Target, NrdH-redoxin from the Nitrospinae/Tectomicrobia group: MPPTLVLYTRRECRLCEEAKAQLRAQFPRLPVEEVDVDADPALAARHGVEVPVAFLGGVKAFKYRLDPARLRRLLAGG

Starting binder, a nanobody, numbered sequentially along its chain: QVQLVESGGGLVQPGRSLRLSCAASGYTIRYYMMAWYRQAPGKQRELVASIFPTGHTEYADSVKGRFTISRDNGKNTVYLQMNSLKPEDTAVYYCNVHPESYWGQGTQVTVSS

Backbone model:
């Protein structure tokens, strides 16, 4: 069962759109659940300037920009 | 302000069941990935189960088929139903809300004859 990447984003975020495009291009079969930090005021207040940030299996995979080498290592189990 | 409070741990015999609870305050859990982790003495903390905002769940291989993560958004609480417990499940169990790095005190689960 492949793990699902959780990607925290917000509206009108250039880095968020770049990260999503890169994920679609480089990891097309990876399930991604996008969480809009603006949907919850508490989340927006705490993390709104730290987007995008992504977690795989509870481990931070990247912040701001996709790190493909690290994400491949995490997906490989390691 | 923001709190995650784990409860439901205890000492049980192998093969028995326990249900852990994680009551959250300061967060509306339906917007977050919620997870249970465990840490046995001398070992690294490991992810046990996750529940995603959509309701999708994922499990570590060592607990798949025996443990079930669930949530009650109305009570703002996450649960871990642990069936067919083994001595290897002995650990302190923590709940966590992503992307936060906050960890509470946890709840001890001990599986022993």
């Amino acid at each position: 069962m492949p793990p699902t990447l959780v990607l925290y984003t917000r509206r009108e975020c250039r880095l968020c759109e770049e990260a999503k495009a890169q994920l679609r291009a480089q990891f097309p079969r990876l399930p991604v659940e996008e969480v809009d930090v603006d949907a919850d005021p508490a989340l927006a207040a705490r993390h709104g300037v730290e987007v995008p940030v992504a977690f795989l299996g509870g481990v931070k995979a990247f912040k701001y920009r996709l790190d493909p080498a690290r994400l491949r290592r995490l997906l490989a189990g390691g | 302000q923001v709190q995650l409070v784990e409860s439901g741990g205890g000492l049980v015999q192998p093969g028995r069941s326990l249900r852990l609870s994680c009551a959250a305050s300061g967060y509306t859990i339906r917007y977050y990935m919620m997870a249970w982790y465990r840490q046995a003495p001398g070992k690294q903390r490991e992810l046990v189960a996750s529940i995603f905002p959509t309701g999708h769940t994922e499990y570590a291989d060592s607990v798949k088929g025996r443990f079930t993560i669930s949530r009650d958004n109305g009570k703002n609480t996450v649960y871990l139903q642990m069936n067919s417990l083994k001595p290897e499940d002995t650990a302190v169990y923590y709940c966590n809300v992503h992307p936060e790095s906050y960890w509470g005190q946890g709840t001890q689960v001990t599986v022993s004859s």

The site on the target combined strand residues (V6, Y8, E33, V35), a helical stretch (A39, L43, R46, H47) with D40 beside it, the N-terminal residues through T4, and a loop at G57 and G58. Broadly, the binder's CDR1 faced the helical stretch, CDR2 the N-terminus and strands, and CDR3 the surface from target R46 to G58. All structures and binding effects here were computed, and no binder was made or tested. Each step altered the incumbent, the best design up to that point.

Step 1 combined G26R, Y32D, E58R and E100K. G26 had grazed target A42, Y32 and E58 had hydrogen-bonded to target D40 and T4 respectively, and E100 had formed a salt bridge with target R46. The set was predicted to weaken binding and was dropped. No reliable pose emerged, possibly because D32 and K100 faced like charges.

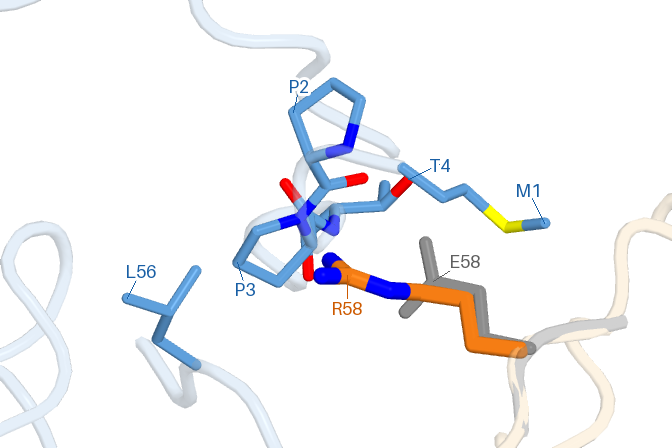
E58R laid onto the earlier pose near target P3 and T4, with the old side chain gray, the new one orange and target residues blue. Each close-up shows one of several predicted models, with close polar atoms joined by dashes; some don't hold up in repeat predictions, and the text doesn't count them.

Step 2 made Y31F, F52Y, T54R and P99G. Y31 had rested on target A39 and D40, F52 on target T4, V6 and E33, T54 on target E33, and P99 on target Y8, L43, H47 and F55. Expected to enhance affinity, this design became the incumbent. F31 additionally reached target V35 and L43, and its backbone hydrogen-bonded to target Y8. Y52 bonded to the backbone of target T4, and the R54 backbone to target E33. G99 made little contact and Y32 lost target D40, but deeper seating of the ring at 31 may have outweighed those losses.

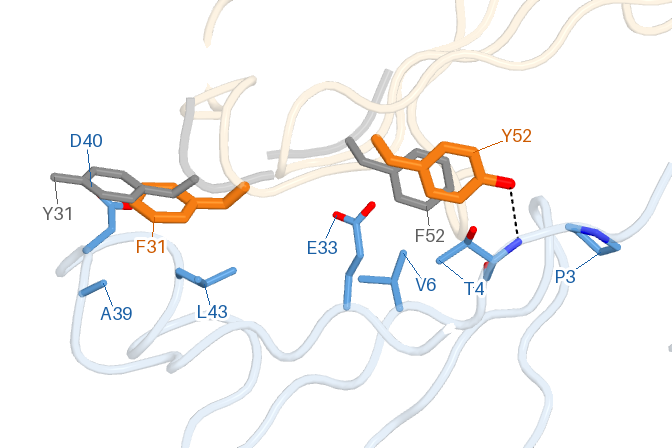
Y31F and F52Y with target T4, V6, A39, D40 and L43.

Step 3 joined the reversions F31Y, Y52F and R54T, at the contacts just described, to G99F, where glycine had skimmed target F55 and G58. The prediction was much weaker binding, with no dependable pose. The variant differed from the start only at 99, suggesting that phenylalanine fitted poorly there.

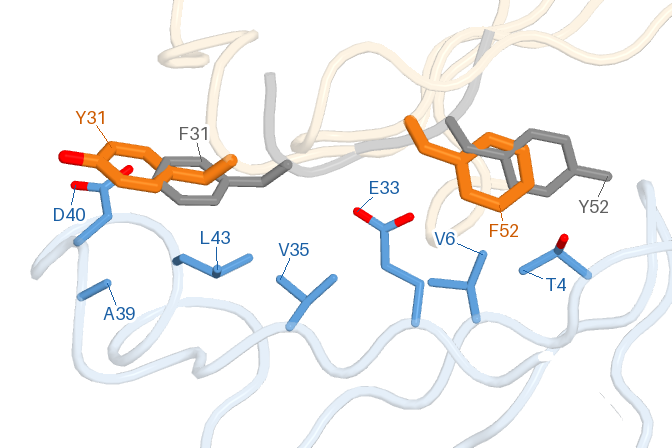
F31Y and Y52F with target T4, V6, V35 and L43.

In step 4 came Y27R, H56N, Y59I and E100D. Y27 and E100 had engaged target R46, H56 had brushed target T4 and E33, and Y59 had no stable contact. These replacements were expected to reduce affinity sharply. The binder could not be placed with confidence; repulsion between R27 and target R46 was one possible cause.

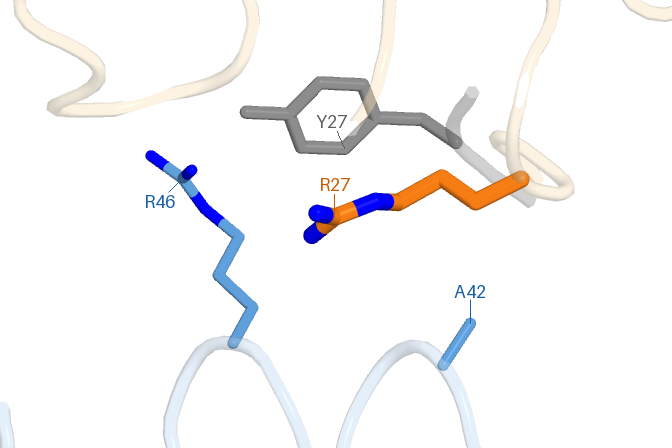
Y27R with target A42 and R46.

Step 5 tried Y27H, Y32D, Y52E and E58L, whose old side chains had lain against target R46, L43, T4 with V6, and P3, in that order. The combination was expected to hurt badly. No convincing complex formed, plausibly because two carboxylates replaced rings that had covered nonpolar surface.

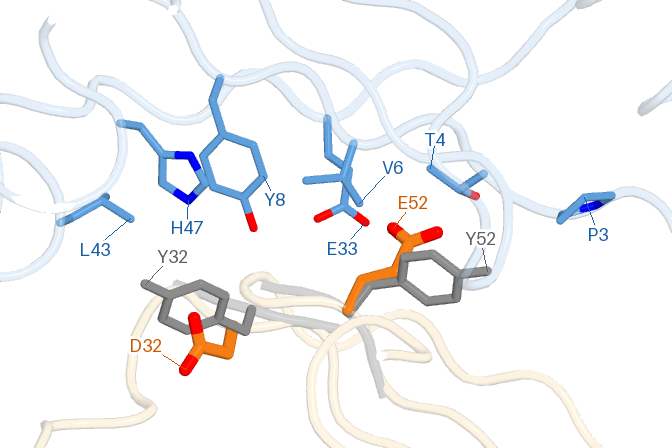
Y32D and Y52E laid onto the earlier pose near target T4, V6 and L43.

Step 6 introduced H56R, H98L and E100D. H56 had lightly met target T4 and E33, H98 had bonded to target Y8 and touched F55, and E100 had paired with target R46. Binding was predicted to weaken. R56 bonded to target T4, L98 met target G58, and D100 kept the salt bridge, so the contacts gave no clear explanation beyond the lost hold on target Y8 and F55.

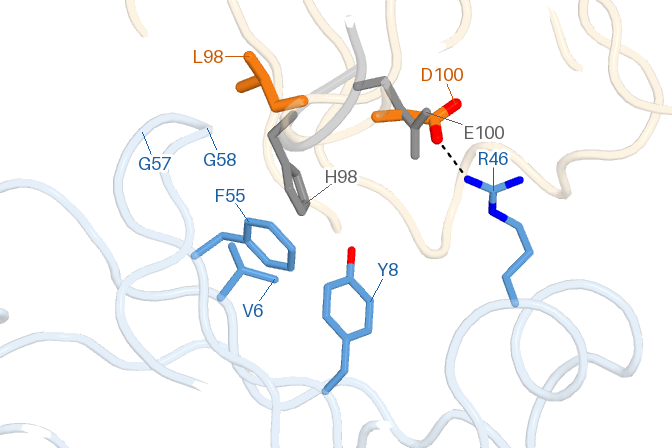
H98L and E100D with target Y8, R46, F55 and G58.

Step 7 grouped M33Q, E58N and H98L. M33 had leaned on target G57, E58 on target P3, and H98 on target Y8 and F55. The trio was predicted to strengthen binding and was carried forward. L98 lay across target G57 and G58, while Q33 and N58 made only glancing contacts. Glycines leave backbone exposed, which may have suited leucine, though no single replacement could be credited.

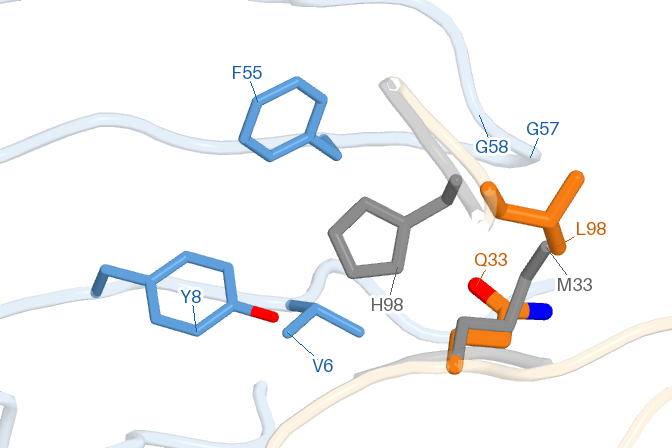
H98L and M33Q with target V6, Y8, G57 and G58.

Step 8 made Y27Q, H56Y and N58M. Y27 had covered target R46, H56 by now bonded to target T4, and N58 had grazed target M1. A large loss of affinity was expected. The pose was uncertain, and losing the histidine's hydrogen bond may have contributed.

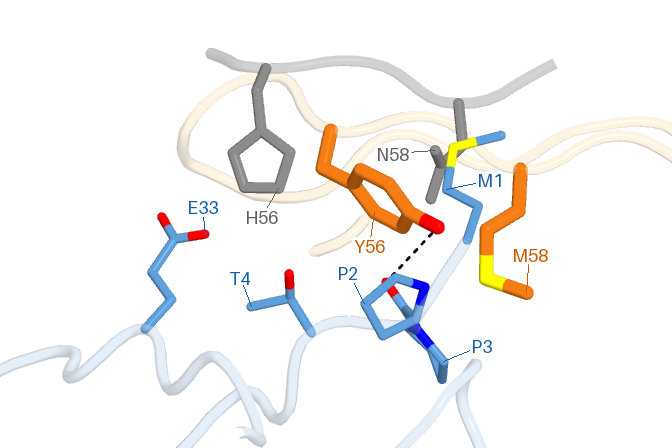
H56Y and N58M with target M1, T4 and E33.

F31Y, R54F and G99R made up step 9. F31 had occupied the target patch of V35, A39, D40 and L43, R54 had lain on target E33, and G99 had skimmed target G58. They were predicted to weaken binding greatly and gave no trustworthy pose. Removing a positive charge beside target E33 and crowding position 99 were both plausible costs.

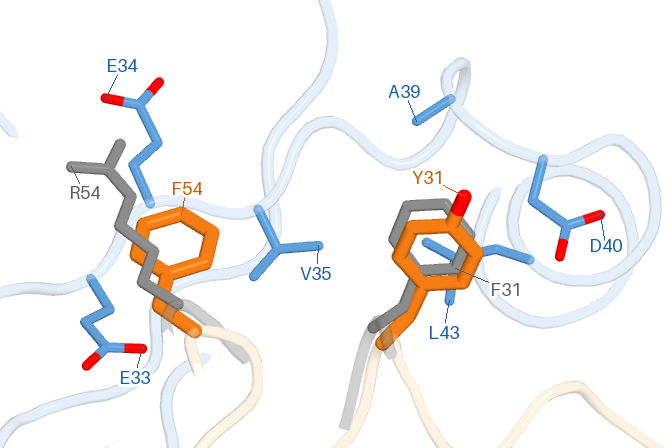
F31Y and R54F with target E33, V35 and L43.

Step 10 applied Y27D, N58W, L98N and E100Q. Y27 and E100 had contacted target R46, N58 had just reached target M1, and L98 had covered the target's glycine loop. This was expected to hurt severely. No pose was well supported, perhaps because nonpolar packing and a salt bridge were removed together.

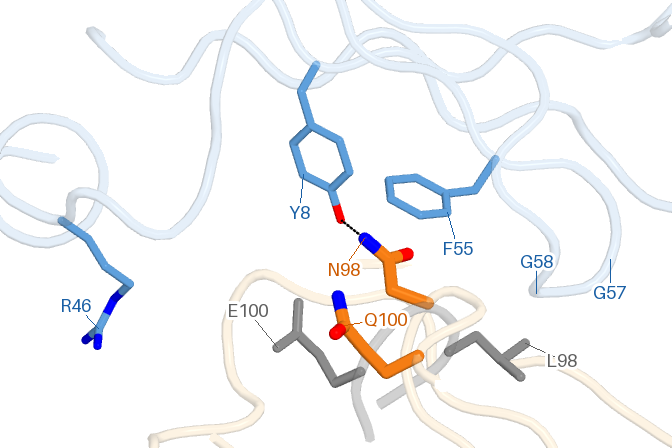
L98N and E100Q with target R46, G57 and G58.

Step 11 tried F31N, Y32P and G99S. Both rings had pressed on target L43, while G99 had scarcely met target G58. Predicted affinity fell steeply, and the binder found no settled position. Stripping two aromatics from CDR1 probably removed important packing, and proline may have distorted the loop.

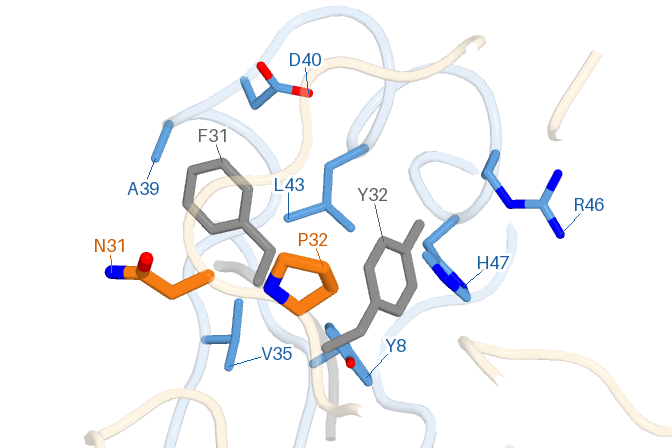
F31N and Y32P laid onto the earlier pose near target Y8, V35 and L43.

Step 12 brought Y27I, I29V and H56R. Y27 had rested on target R46, I29 had no lasting contact, and H56 had engaged target T4 and E33. The replacements were expected to help, and all entered the incumbent. I27 only brushed target R46 and V29 stayed out of contact, but R56 hydrogen-bonded to target T4 and the backbone of target P2. Arginine's reach may have supplied the gain. With H56R and H98L both now accepted, E100D became the likelier, though unproven, liability in step 6.

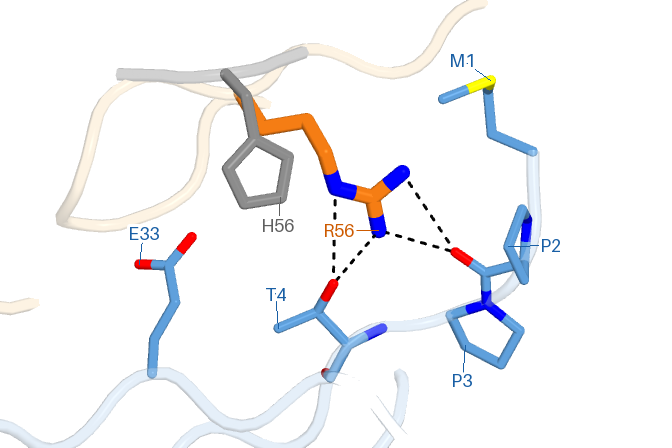
H56R with target P2, T4 and E33.

Step 13 combined I27V, Y32R and N58I. Y32 had touched target L43 and bonded to target R46, while I27 and N58 had grazed target R46 and M1. The set was expected to reduce affinity. R32 bonded to target Y8 but sat near target R46, a likely repulsion, and F31 lost its backbone hydrogen bond.

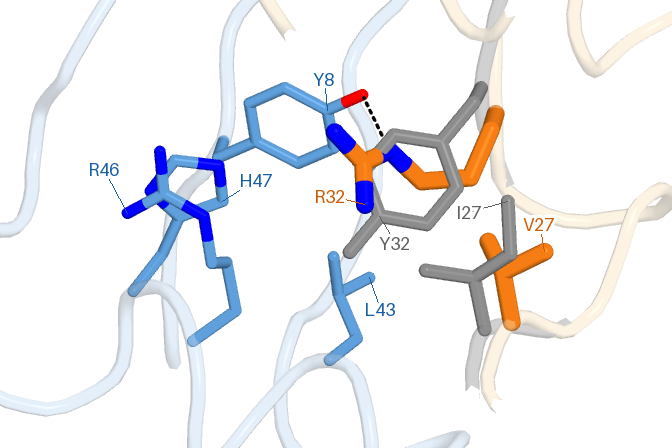
Y32R and I27V with target Y8, L43 and R46.

In step 14 the replacements were F31K, L98Y, G99P and Y102D. F31 had filled the patch around target V35, L98 and G99 had faced the target's glycine loop, and Y102 had bonded to target R46. Far weaker binding was predicted, without a credible pose. Lysine on a largely nonpolar patch was one likely penalty.

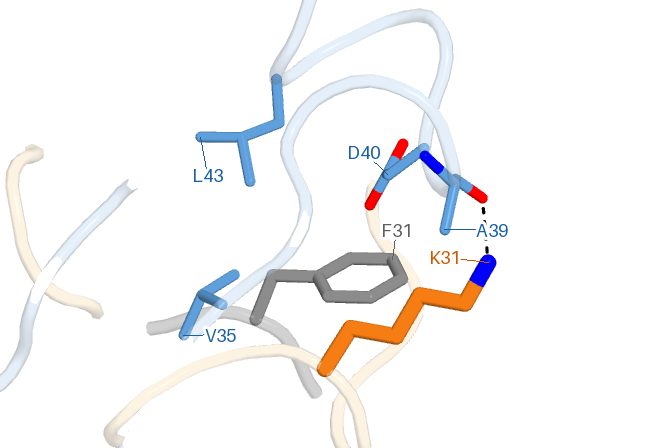
F31K with target V35, A39, D40 and L43.

Step 15 made F31Y, P53V and R54K. F31 and P53 had shared target V35, P53 had also met target V6, and R54 had held target E33. The changes were expected to reduce affinity greatly. No firm pose was available to explain this, although proline may have been shaping CDR2.

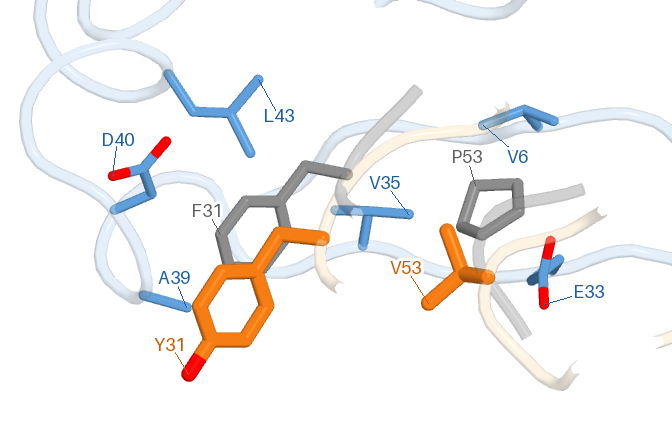
F31Y and P53V with target V6, V35 and L43.

Step 16 introduced T28V, Y32N and Y52L, at residues that had hydrogen-bonded to target D40, R46 and the T4 backbone respectively. Binding was predicted to weaken markedly. V28 and N32 kept their partners, but L52 lost the bond to target T4 and contact with target E33, while F31 lost target Y8 and L43. The smaller side chains may have unseated the wider interface.

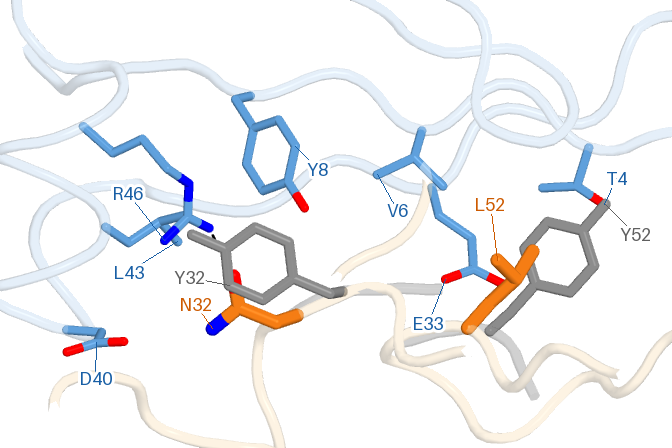
Y52L and Y32N with target T4, V6, L43 and R46.

Step 17 tried Y32P, Y52R, N58G and Y102G. Y32 and Y102 had bonded to target R46, Y52 had covered target T4, V6 and E33, and N58 had skimmed target M1. The set was expected to hurt greatly. Its placement was unresolved, conceivably because three interface tyrosines vanished at once.

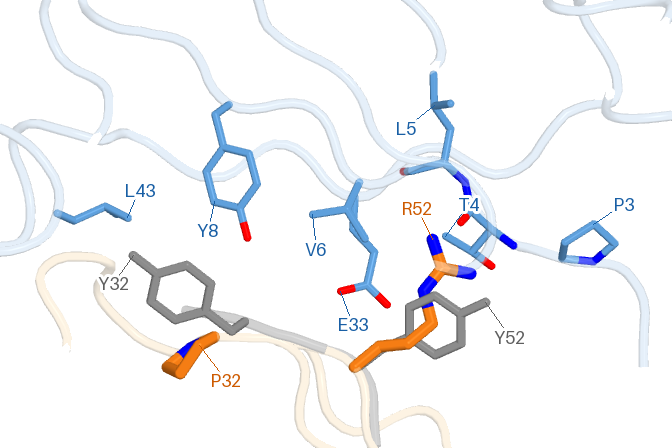
Y52R and Y32P laid onto the earlier pose near target T4, V6 and L43.

Step 18 grouped F31L, N58T and G99S. F31 had sat in its patch, while N58 and G99 had barely reached target M1 and G58. Affinity was expected to drop. L31 kept the same partners, S99 met target F55, E100 gained a bond to target H47, and L98 lost target G57. A poorer fit at 31 or a shifted CDR3 could have been responsible.

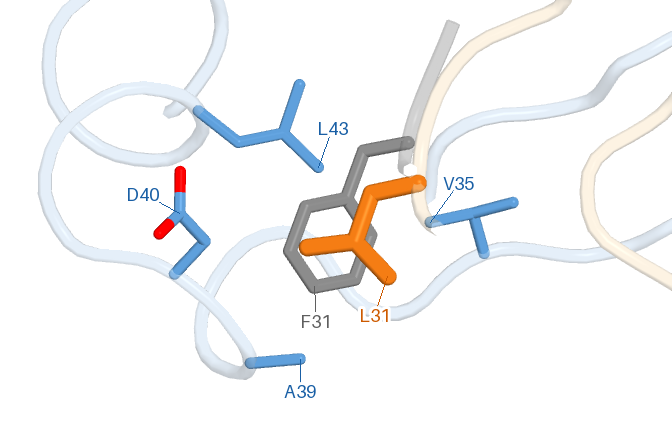
F31L with target V35, A39, D40 and L43.

Step 19 combined F31Y, L98N and G99N, changing the ring on that patch and the pair facing the target's glycine loop. It was predicted to weaken binding by a wide margin. Y31 retained the contacts of F31 and N99 met target F55, but N98 only grazed the target, so lost leucine packing may have mattered.

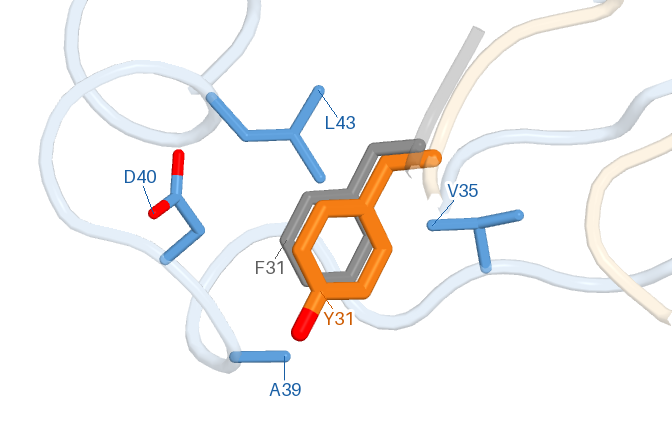
F31Y with target V35, A39, D40 and L43.

The best design was therefore the incumbent from step 12, which also carried the replacements of steps 2 and 7. It was predicted to bind far better than the start, with moderate confidence in the modelled interface.

Final binder: QVQLVESGGGLVQPGRSLRLSCAASGITVRFYQMAWYRQAPGKQRELVASIYPRGRTNYADSVKGRFTISRDNGKNTVYLQMNSLKPEDTAVYYCNVLGESYWGQGTQVTVSS

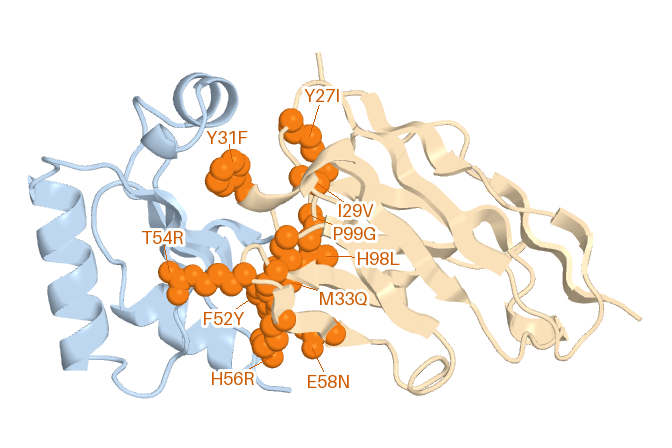
The final complex, target pale blue and binder pale orange, with side chains that differ from the start as orange spheres.

The predictions favored an aromatic core in the binder: F31 on target V35, A39, D40 and L43 with its backbone bonded to target Y8, Y32 between target L43 and R46, and Y52 over target V6 with a bond to the T4 backbone. Around it they favored nonpolar P53 and L98 on the target's strands and glycine loop, long hydrogen-bond donors R54 and R56 toward target E33 and the N-terminus, and hydroxyl-bearing T28 and Y102 toward target D40 and R46. Glycine at 99 and glutamate at 100 also seemed worth keeping. They disfavored charges at 31, 32 or 52, proline at 32, asparagine at 98 and bulk at 99, although grouped replacements left each of these preferences an inference.